The target was a bacterial multi-ubiquitin domain-containing protein: MEKHSNKQIIDDIIDLEQYAKKGEKPPKGKRYRIRIDKDYYVVDVSEMTGREILVLAGKTPPERFRLDQKLKGGATQKIELSDIVDLTTPGMERFMTLPLDQTEGGV

The starting design was a 75-residue helical minibinder: MSKAEEVKELFEEAVKAYKENRRDAYEFLARMIEVFGSKKVSKLVQKAMLSPPDKEKVEKLFKEIKEELEKELSQ

Backbone model:
Amino acid sequence: MEKHSNKQIIDDIIDLEQYAKKGEKPPKGKRYRIRIDKDYYVVDVSEMTGREILVLAGKTPPERFRLDQKLKGGATQKIELSDIVDLTTPGMERFMTLPLDQTEGGV
Amino acid sequence: MSKAEEVKELFEEAVKAYKENRRDAYEFLARMIEVFGSKKVSKLVQKAMLSPPDKEKVEKLFKEIKEELEKELSQ
Repeated sequence: MEKHSNKQIIDDIIDLEQYAKKGEKPPKGKRYRIRIDKDYYVVDVSEMTGREILVLAGKTPPERFRLDQKLKGGATQKIELSDIVDLTTPGMERFMTLPLDQTEGGV
Repeated sequence: MSKAEEVKELFEEAVKAYKENRRDAYEFLARMIEVFGSKKVSKLVQKAMLSPPDKEKVEKLFKEIKEELEKELSQ
């Protein structure tokens, strides 16, 4: 009996974008890789508030930013600062941030 | 309640939550940043959020956050 010693067996990091592409619910695990804008972050929680997500991405103070969640099928959902986001939600592709200043153009 | 008092209470709640292994420790820190938008404190909090599961690094960062808050709030 041999162990798979040269694989990435040390830690399981659950890649949420990969599971969303497969159309599968992410399993419960210790660590999750999430995408915020163009960057990736590893967290050790299965839930985060919108406030926490923004601070993690360096978007501070969080009240100056809009946070959206993109789901499989193209749906976009706004995340309020106090909303608790289950990172294992099926179809969760990524988060997106936008400054709340005058650059949005949506009057 | 003054902003300084609110910031201190939120930090104390974060420390308590962290010592109890509760995940809302970082939410308390994030709320603290929302109330008090110090760039230096915000960077320290971000570093703390990026440091799990390294508890020694997180604890050191909590100490640094406390020291910076005391400096900035004592003004």

The site centred on a short target helix bearing charged Arg51 and Glu52 and hydrophobic Val55 and Leu56, followed by a loop through Thr60, Pro61, Pro62 and Glu63. From the binder's second helix, Glu27 and Glu34 formed salt bridges with Arg51, while Ile33 rested against Val55 and Thr60. From its third helix, Met49 and Leu50 covered Leu56, and Gln46 hydrogen-bonded to that residue's backbone.

All structures and changes in binding described here were computed, not measured. Each trial made substitutions in the best design so far, called the reference, and was compared with it.

Trial 1 introduced E27Q/E34Q, and predicted binding went down sharply. Glutamine keeps roughly the shape of glutamate without its charge, so the binder gave up both salt-bridge partners of target Arg51 at once. The variant could not be placed reliably on the target, and the loss could not be assigned to either substitution.

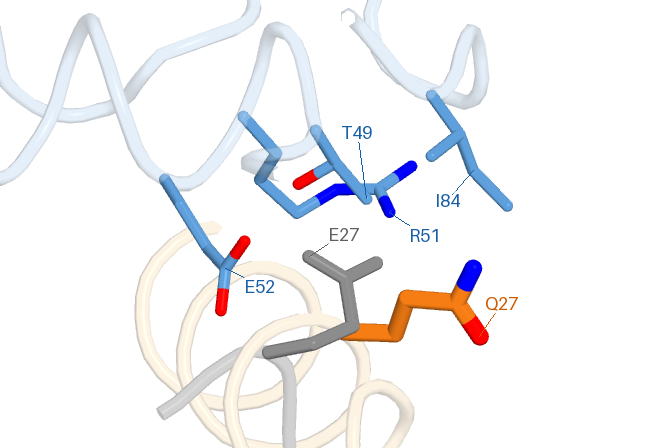
E27Q is overlaid on the reference pose, with the old side chain gray, the new one orange, and target Thr49, Arg51 and Glu52 blue. Only one of the repeated predictions is pictured each time, with dashes for its possible hydrogen bonds; the text goes by what most predictions agree on, which may be fewer bonds.

In trial 2, the effect of G37P on predicted binding was positive. Gly37, in the loop after the binder's second helix, had made no lasting contact, whereas proline settled against target Pro61. The added nonpolar contact and a stiffer loop may both have helped, although binder Arg23 lost its contact with target Val45. This variant became the reference.

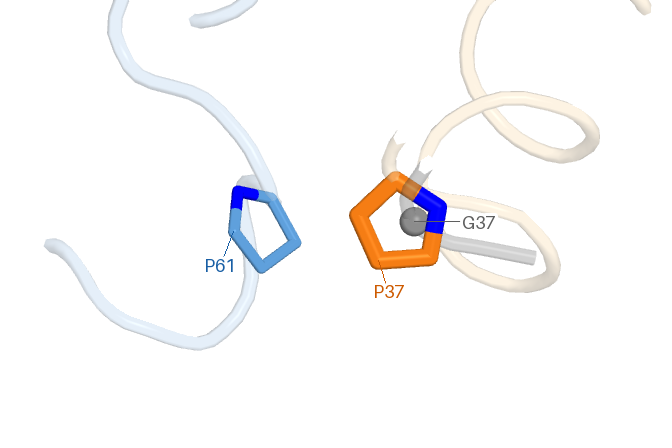
G37P is shown beside target Pro61.

R23L, in trial 3, greatly weakened modelled binding. In the reference, binder loop residue Arg23 lay against target Glu47 and formed a salt bridge with it. Leucine has neither the charge nor the reach of arginine, which may explain why no dependable bound arrangement emerged.

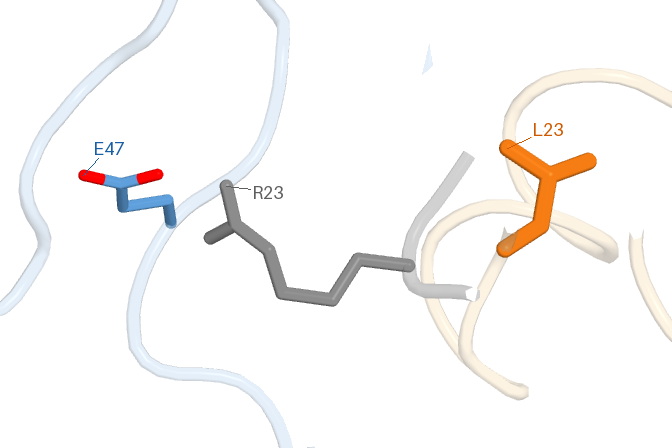
R23L is overlaid on the reference pose near target Glu47.

With K39E/P52G in place in trial 4, the binder was predicted to bind better. Position 39, in its third helix, made no persistent contact as lysine or glutamate. At the other end of that helix, Pro52 had leaned on target Asp44, which glycine only grazed, and binder Ala30 lost a contact with target Val55. These contacts did not explain the gain. Both substitutions were carried forward.

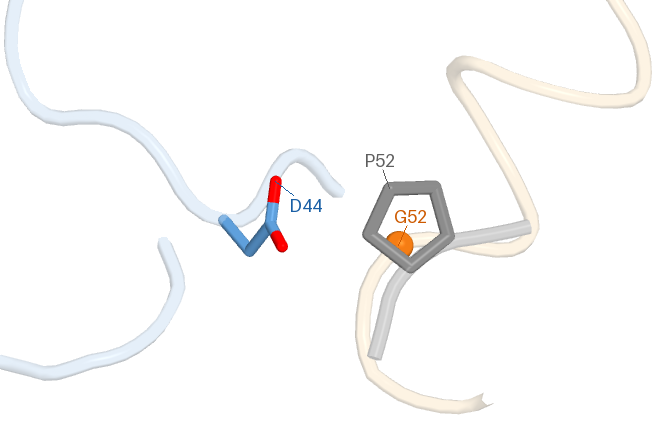
P52G is shown beside target Asp44.

Trial 5 brought E34I/V45W, and predicted affinity worsened greatly. Binder Glu34 had paired with target Arg51 and touched Pro62, while binder Val45 had met target Val55. The variant had no trustworthy placement. Isoleucine may have left a polar patch unsatisfied, or tryptophan may have been too bulky for the space valine occupied.

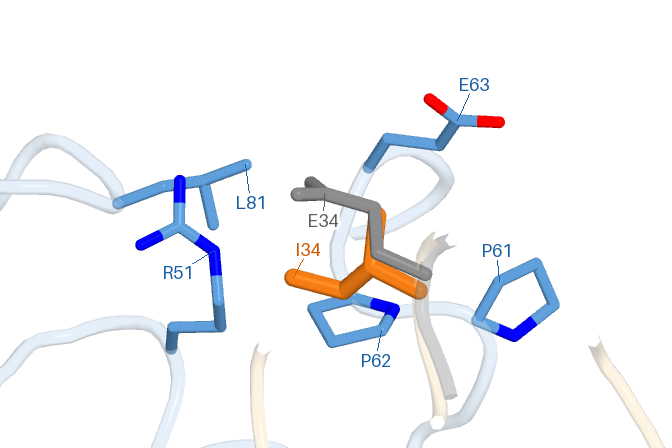
E34I is overlaid on the reference pose near target Arg51, Pro62 and Glu63.

In trial 6, R31E/Q46R fell far short of the reference in predicted binding. Binder Arg31 had lain along target Arg51, but glutamate scarcely reached it, despite the opposite charge. Binder Arg46 kept the hydrogen bond to the backbone of target Leu56 and spread onto Val55 and Gly58. Contacts also appeared elsewhere, so touching more of the target was no guarantee of improvement, and the cause of the loss remained unclear.

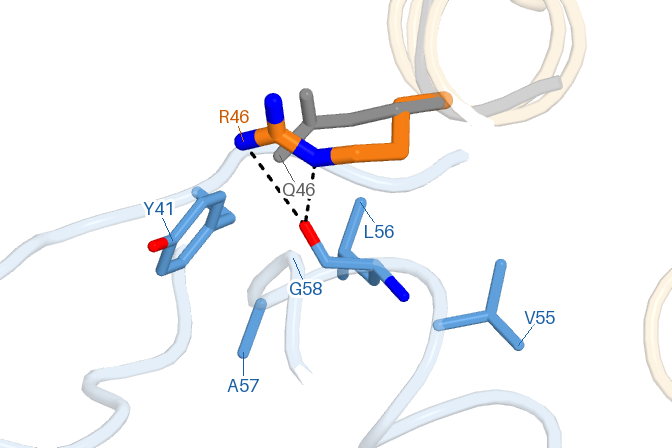
Q46R is shown with target Val55, Leu56 and Gly58.

With E34K in trial 7, computed binding dropped steeply. Lysine touched target Glu63, but it replaced the salt bridge to Arg51 with a close approach of positive charges. Binder Glu27 also lost its packing against target Thr49, and binder Pro37 left Pro61. Repulsion from Arg51 probably disturbed the neighbouring interface.

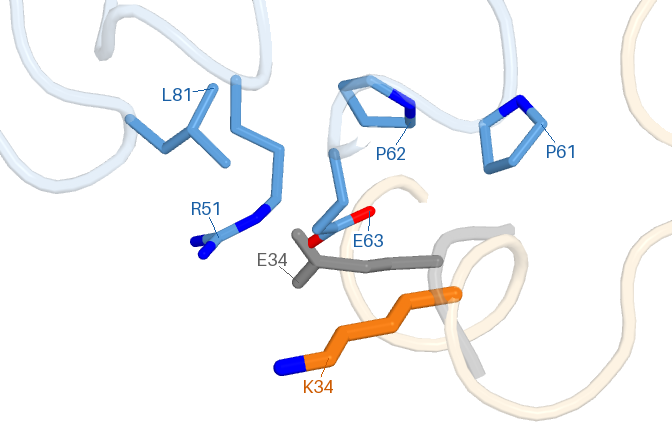
E34K is shown with target Arg51, Pro61 and Glu63.

The predicted effect of A30P in trial 8 was strongly negative. Ala30 had sat against target Arg51 from within the binder's second helix, and the variant found no convincing position on the target. Proline cannot donate the backbone hydrogen bond that a helix needs, so it likely distorted this binding surface.

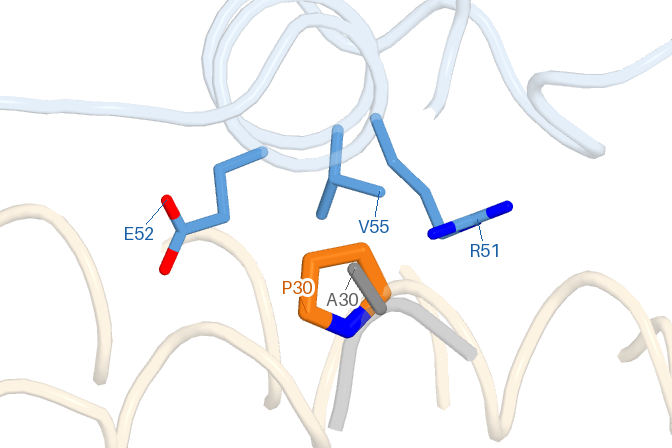
A30P is overlaid on the reference pose near target Arg51, Glu52 and Val55.

E27L/A30M, in trial 9, severely weakened predicted binding. Binder Glu27 had made a hydrogen bond to target Thr49, a backbone hydrogen bond with Glu52 and a salt bridge with Arg51. A leucine side chain offers no such polar interactions, and methionine may have crowded the space between binder Ala30 and target Arg51. Without a reliable complex, either explanation remained possible.

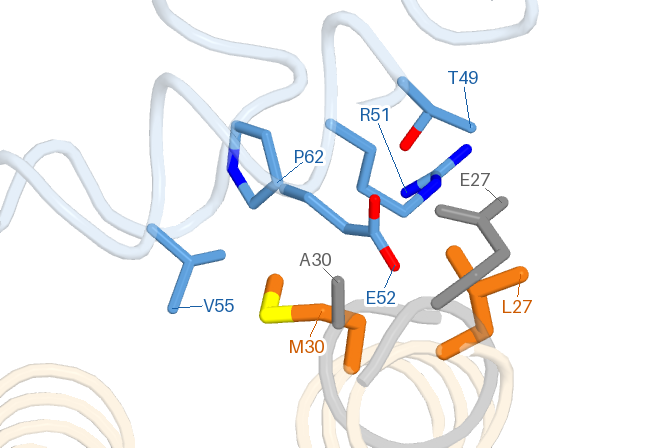
E27L/A30M is shown with target Thr49, Arg51, Glu52 and Val55.

Carrying R31E/Q46N in trial 10, the binder was expected to bind much worse. Its position on the target was uncertain. Asparagine is one carbon shorter than glutamine and may not have reached the backbone of target Leu56. However, R31E again removed the arginine that lay against target Arg51, so this trial and trial 6 could have shared a cause.

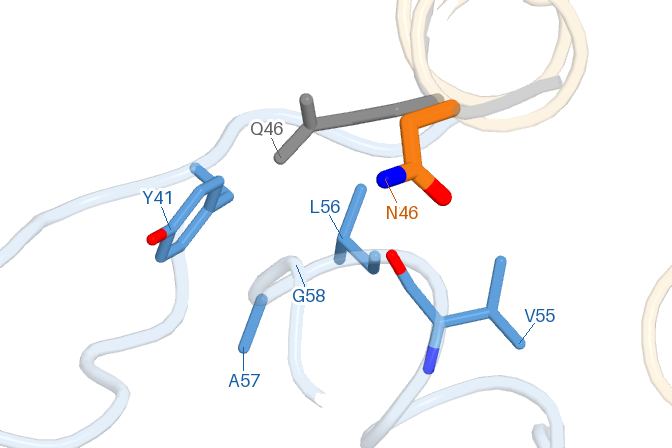
Q46N is overlaid on the reference pose near target Tyr41, Val55 and Leu56.

Trial 11 made Y26F/E34S, and predicted affinity improved. Binder Tyr26 had rested on target Glu52, which phenylalanine only brushed. Binder Ser34 exchanged the salt bridge for hydrogen bonds to both target Arg51 and Glu63. A small neutral hydroxyl plausibly suited this mixed-charge patch, since glutamate had attracted one residue while repelling the other, though the substitutions were not tested separately. Both entered the reference.

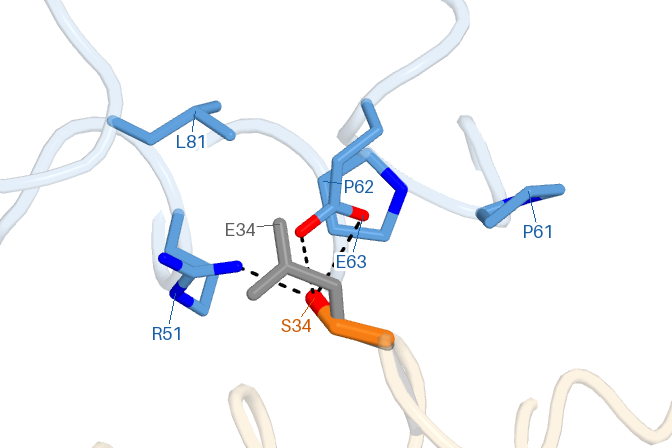
E34S is shown with target Arg51, Pro62 and Glu63.

In trial 12, E68Q performed about like the reference in predicted binding. Position 68, in the binder's fourth helix, had no sustained contact with the target before or after, so its charge apparently mattered little. The substitution was not kept.

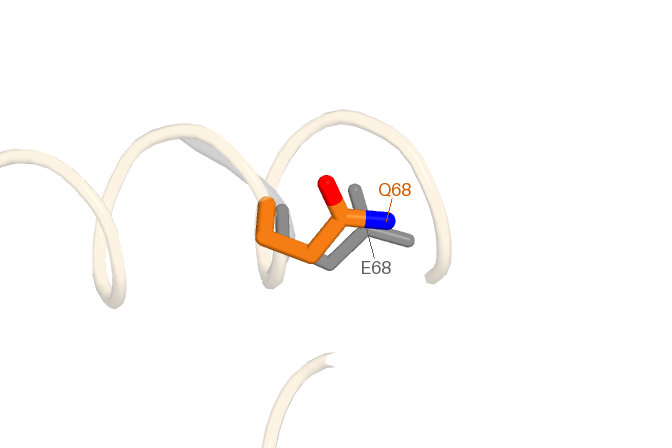
E68Q is shown with no target residue near enough to draw.

Under I33Y/S34E in trial 13, modelled binding went down markedly. Binder Tyr33 kept isoleucine's contacts with target Val55 and Thr60 and reached Pro61, but binder Pro37 lost Pro61, and binder Gln46 no longer packed against Leu56. Glu34 regained its salt bridge to target Arg51 at the expense of serine's hydrogen bonds. Crowding by the aromatic ring, the restored charge, or both could have been responsible.

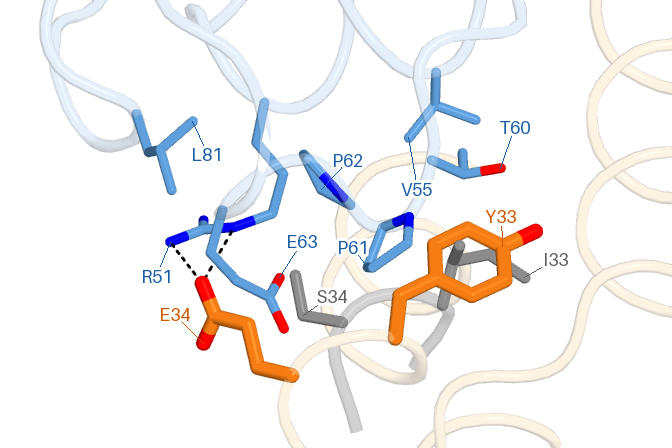
I33Y/S34E is shown with target Arg51, Val55, Thr60, Pro61 and Glu63.

The predicted effect of F11Y/F26Y in trial 14 was roughly neutral, and the reference stood. Position 11, in the binder's first helix, made no regular target contact, and either ring at position 26 only skimmed target Glu52. That Tyr26 could return without evident cost suggested that Ser34 had supplied the gain in trial 11, although F11Y made this an imperfect test.

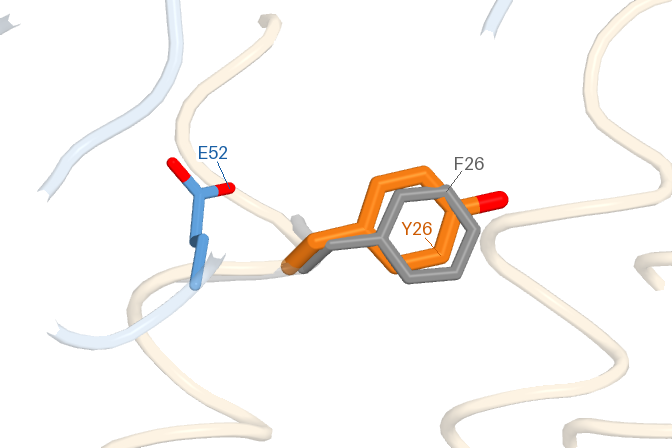
F26Y is shown beside target Glu52.

R23H/P37W, in trial 15, greatly weakened computed binding. Binder Arg23 by then made only glancing contact with target Asp44, Val45 and Glu52, while binder Pro37 still met Pro61. The variant could not be positioned with confidence. Tryptophan may have fitted the loop poorly, but replacing Arg23 had already proved costly on its own.

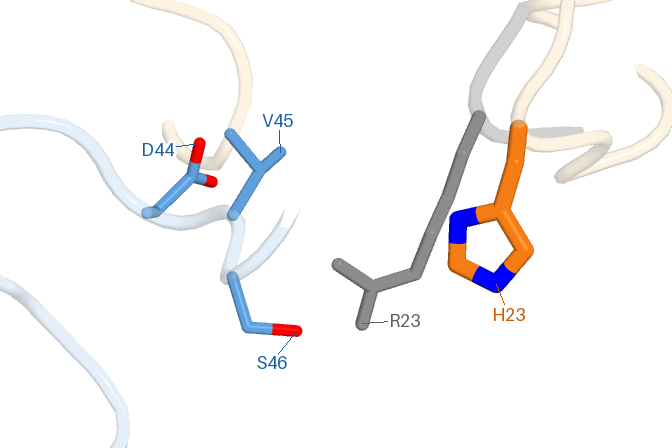
R23H is overlaid on the reference pose near target Asp44, Val45 and Ser46.

With R31V in trial 16, the binder was predicted to bind about as well, and the reference was retained. Valine still touched target Arg51, suggesting that position 31 supplied packing and did not need a positive charge. Binder Glu27 lost its hydrogen bond to target Thr49 and its salt bridge with Arg51, with no evident net penalty.

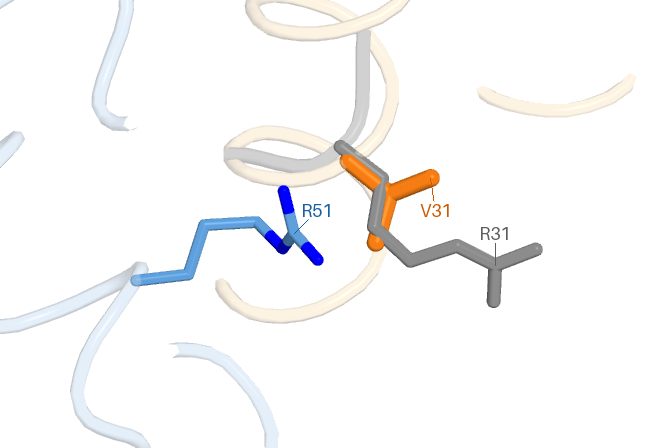
R31V is shown beside target Arg51.

Trial 17 introduced E27N/P53A, and predicted affinity was roughly maintained. Binder Asn27 preserved the hydrogen bonds with target Thr49 and Glu52. It shed both the attraction to Arg51 and the repulsion from Glu52, which may have offset each other. In a binder loop, Ala53 replaced proline's packing against target Asp44 with a backbone hydrogen bond, while elsewhere binder Ser42 left target Thr60. Neither substitution was kept.

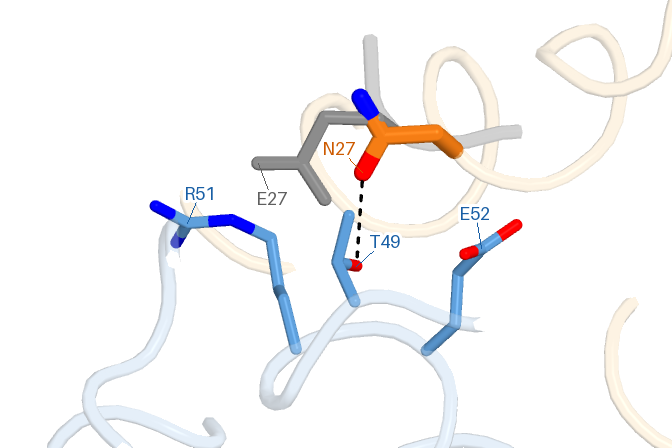
E27N is shown with target Thr49, Arg51 and Glu52.

In trial 18, Q46L underperformed the reference in predicted binding by a wide margin. Leucine still lay against target Leu56 but could not make glutamine's hydrogen bond to its backbone. Because this substitution came alone and the packing survived, the lost bond was the likeliest cause.

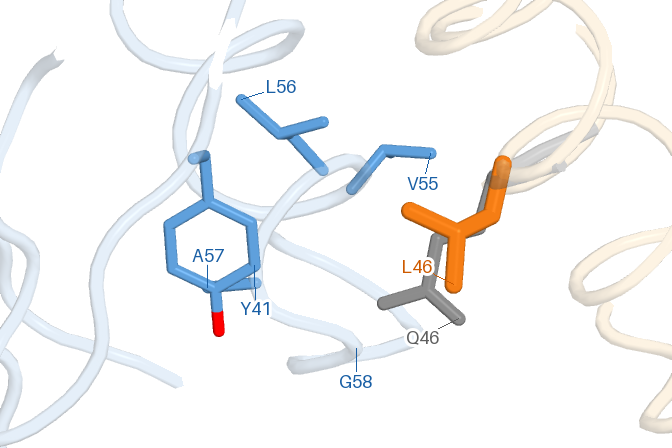
Q46L is shown with target Tyr41, Val55 and Leu56.

The best design overall came from trial 11 and carried Y26F/E34S/G37P/K39E/P52G. It was predicted to bind far better than the starting design, with a confidently modelled interface.

Its sequence was: MSKAEEVKELFEEAVKAYKENRRDAFEFLARMISVFPSEKVSKLVQKAMLSGPDKEKVEKLFKEIKEELEKELSQ

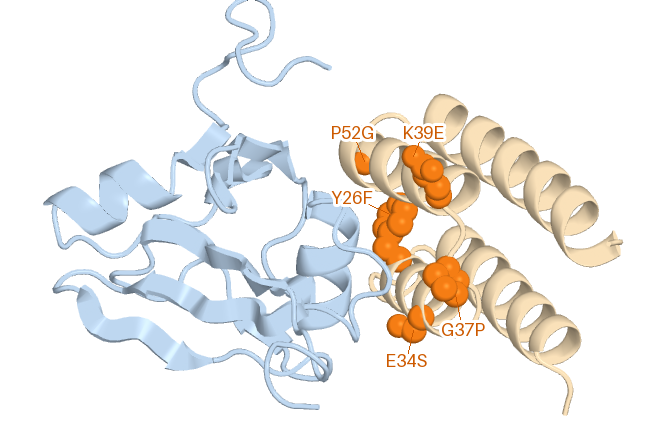
The final complex is shown with the target pale blue, the binder pale orange, and side chains that differ from the start as orange spheres.

The predictions favored a binder that met the target's charged patch with well-placed hydrogen bonds. At binder position 34, that meant a small neutral serine linking target Arg51 and Glu63. At position 27, glutamate or asparagine could engage target Thr49 and Glu52, and at position 46, glutamine reached the backbone of target Leu56. Arg23 was also best retained, although its final contacts did not show why.

Around these polar groups, the favored design fitted nonpolar side chains closely to the target: binder Ala30 and Ile33 against Val55, Met49 and Leu50 against Leu56, and Pro37 against Pro61. Position 31 accepted arginine or valine beside target Arg51. The predictions argued directly against lysine at binder position 34, proline at 30, and leucine at 23 or 46. On the weaker evidence of paired substitutions, they also discouraged glutamate at 31, hydrophobic replacements at 27 or 34, and bulkier side chains at 30, 33, 37 or 45.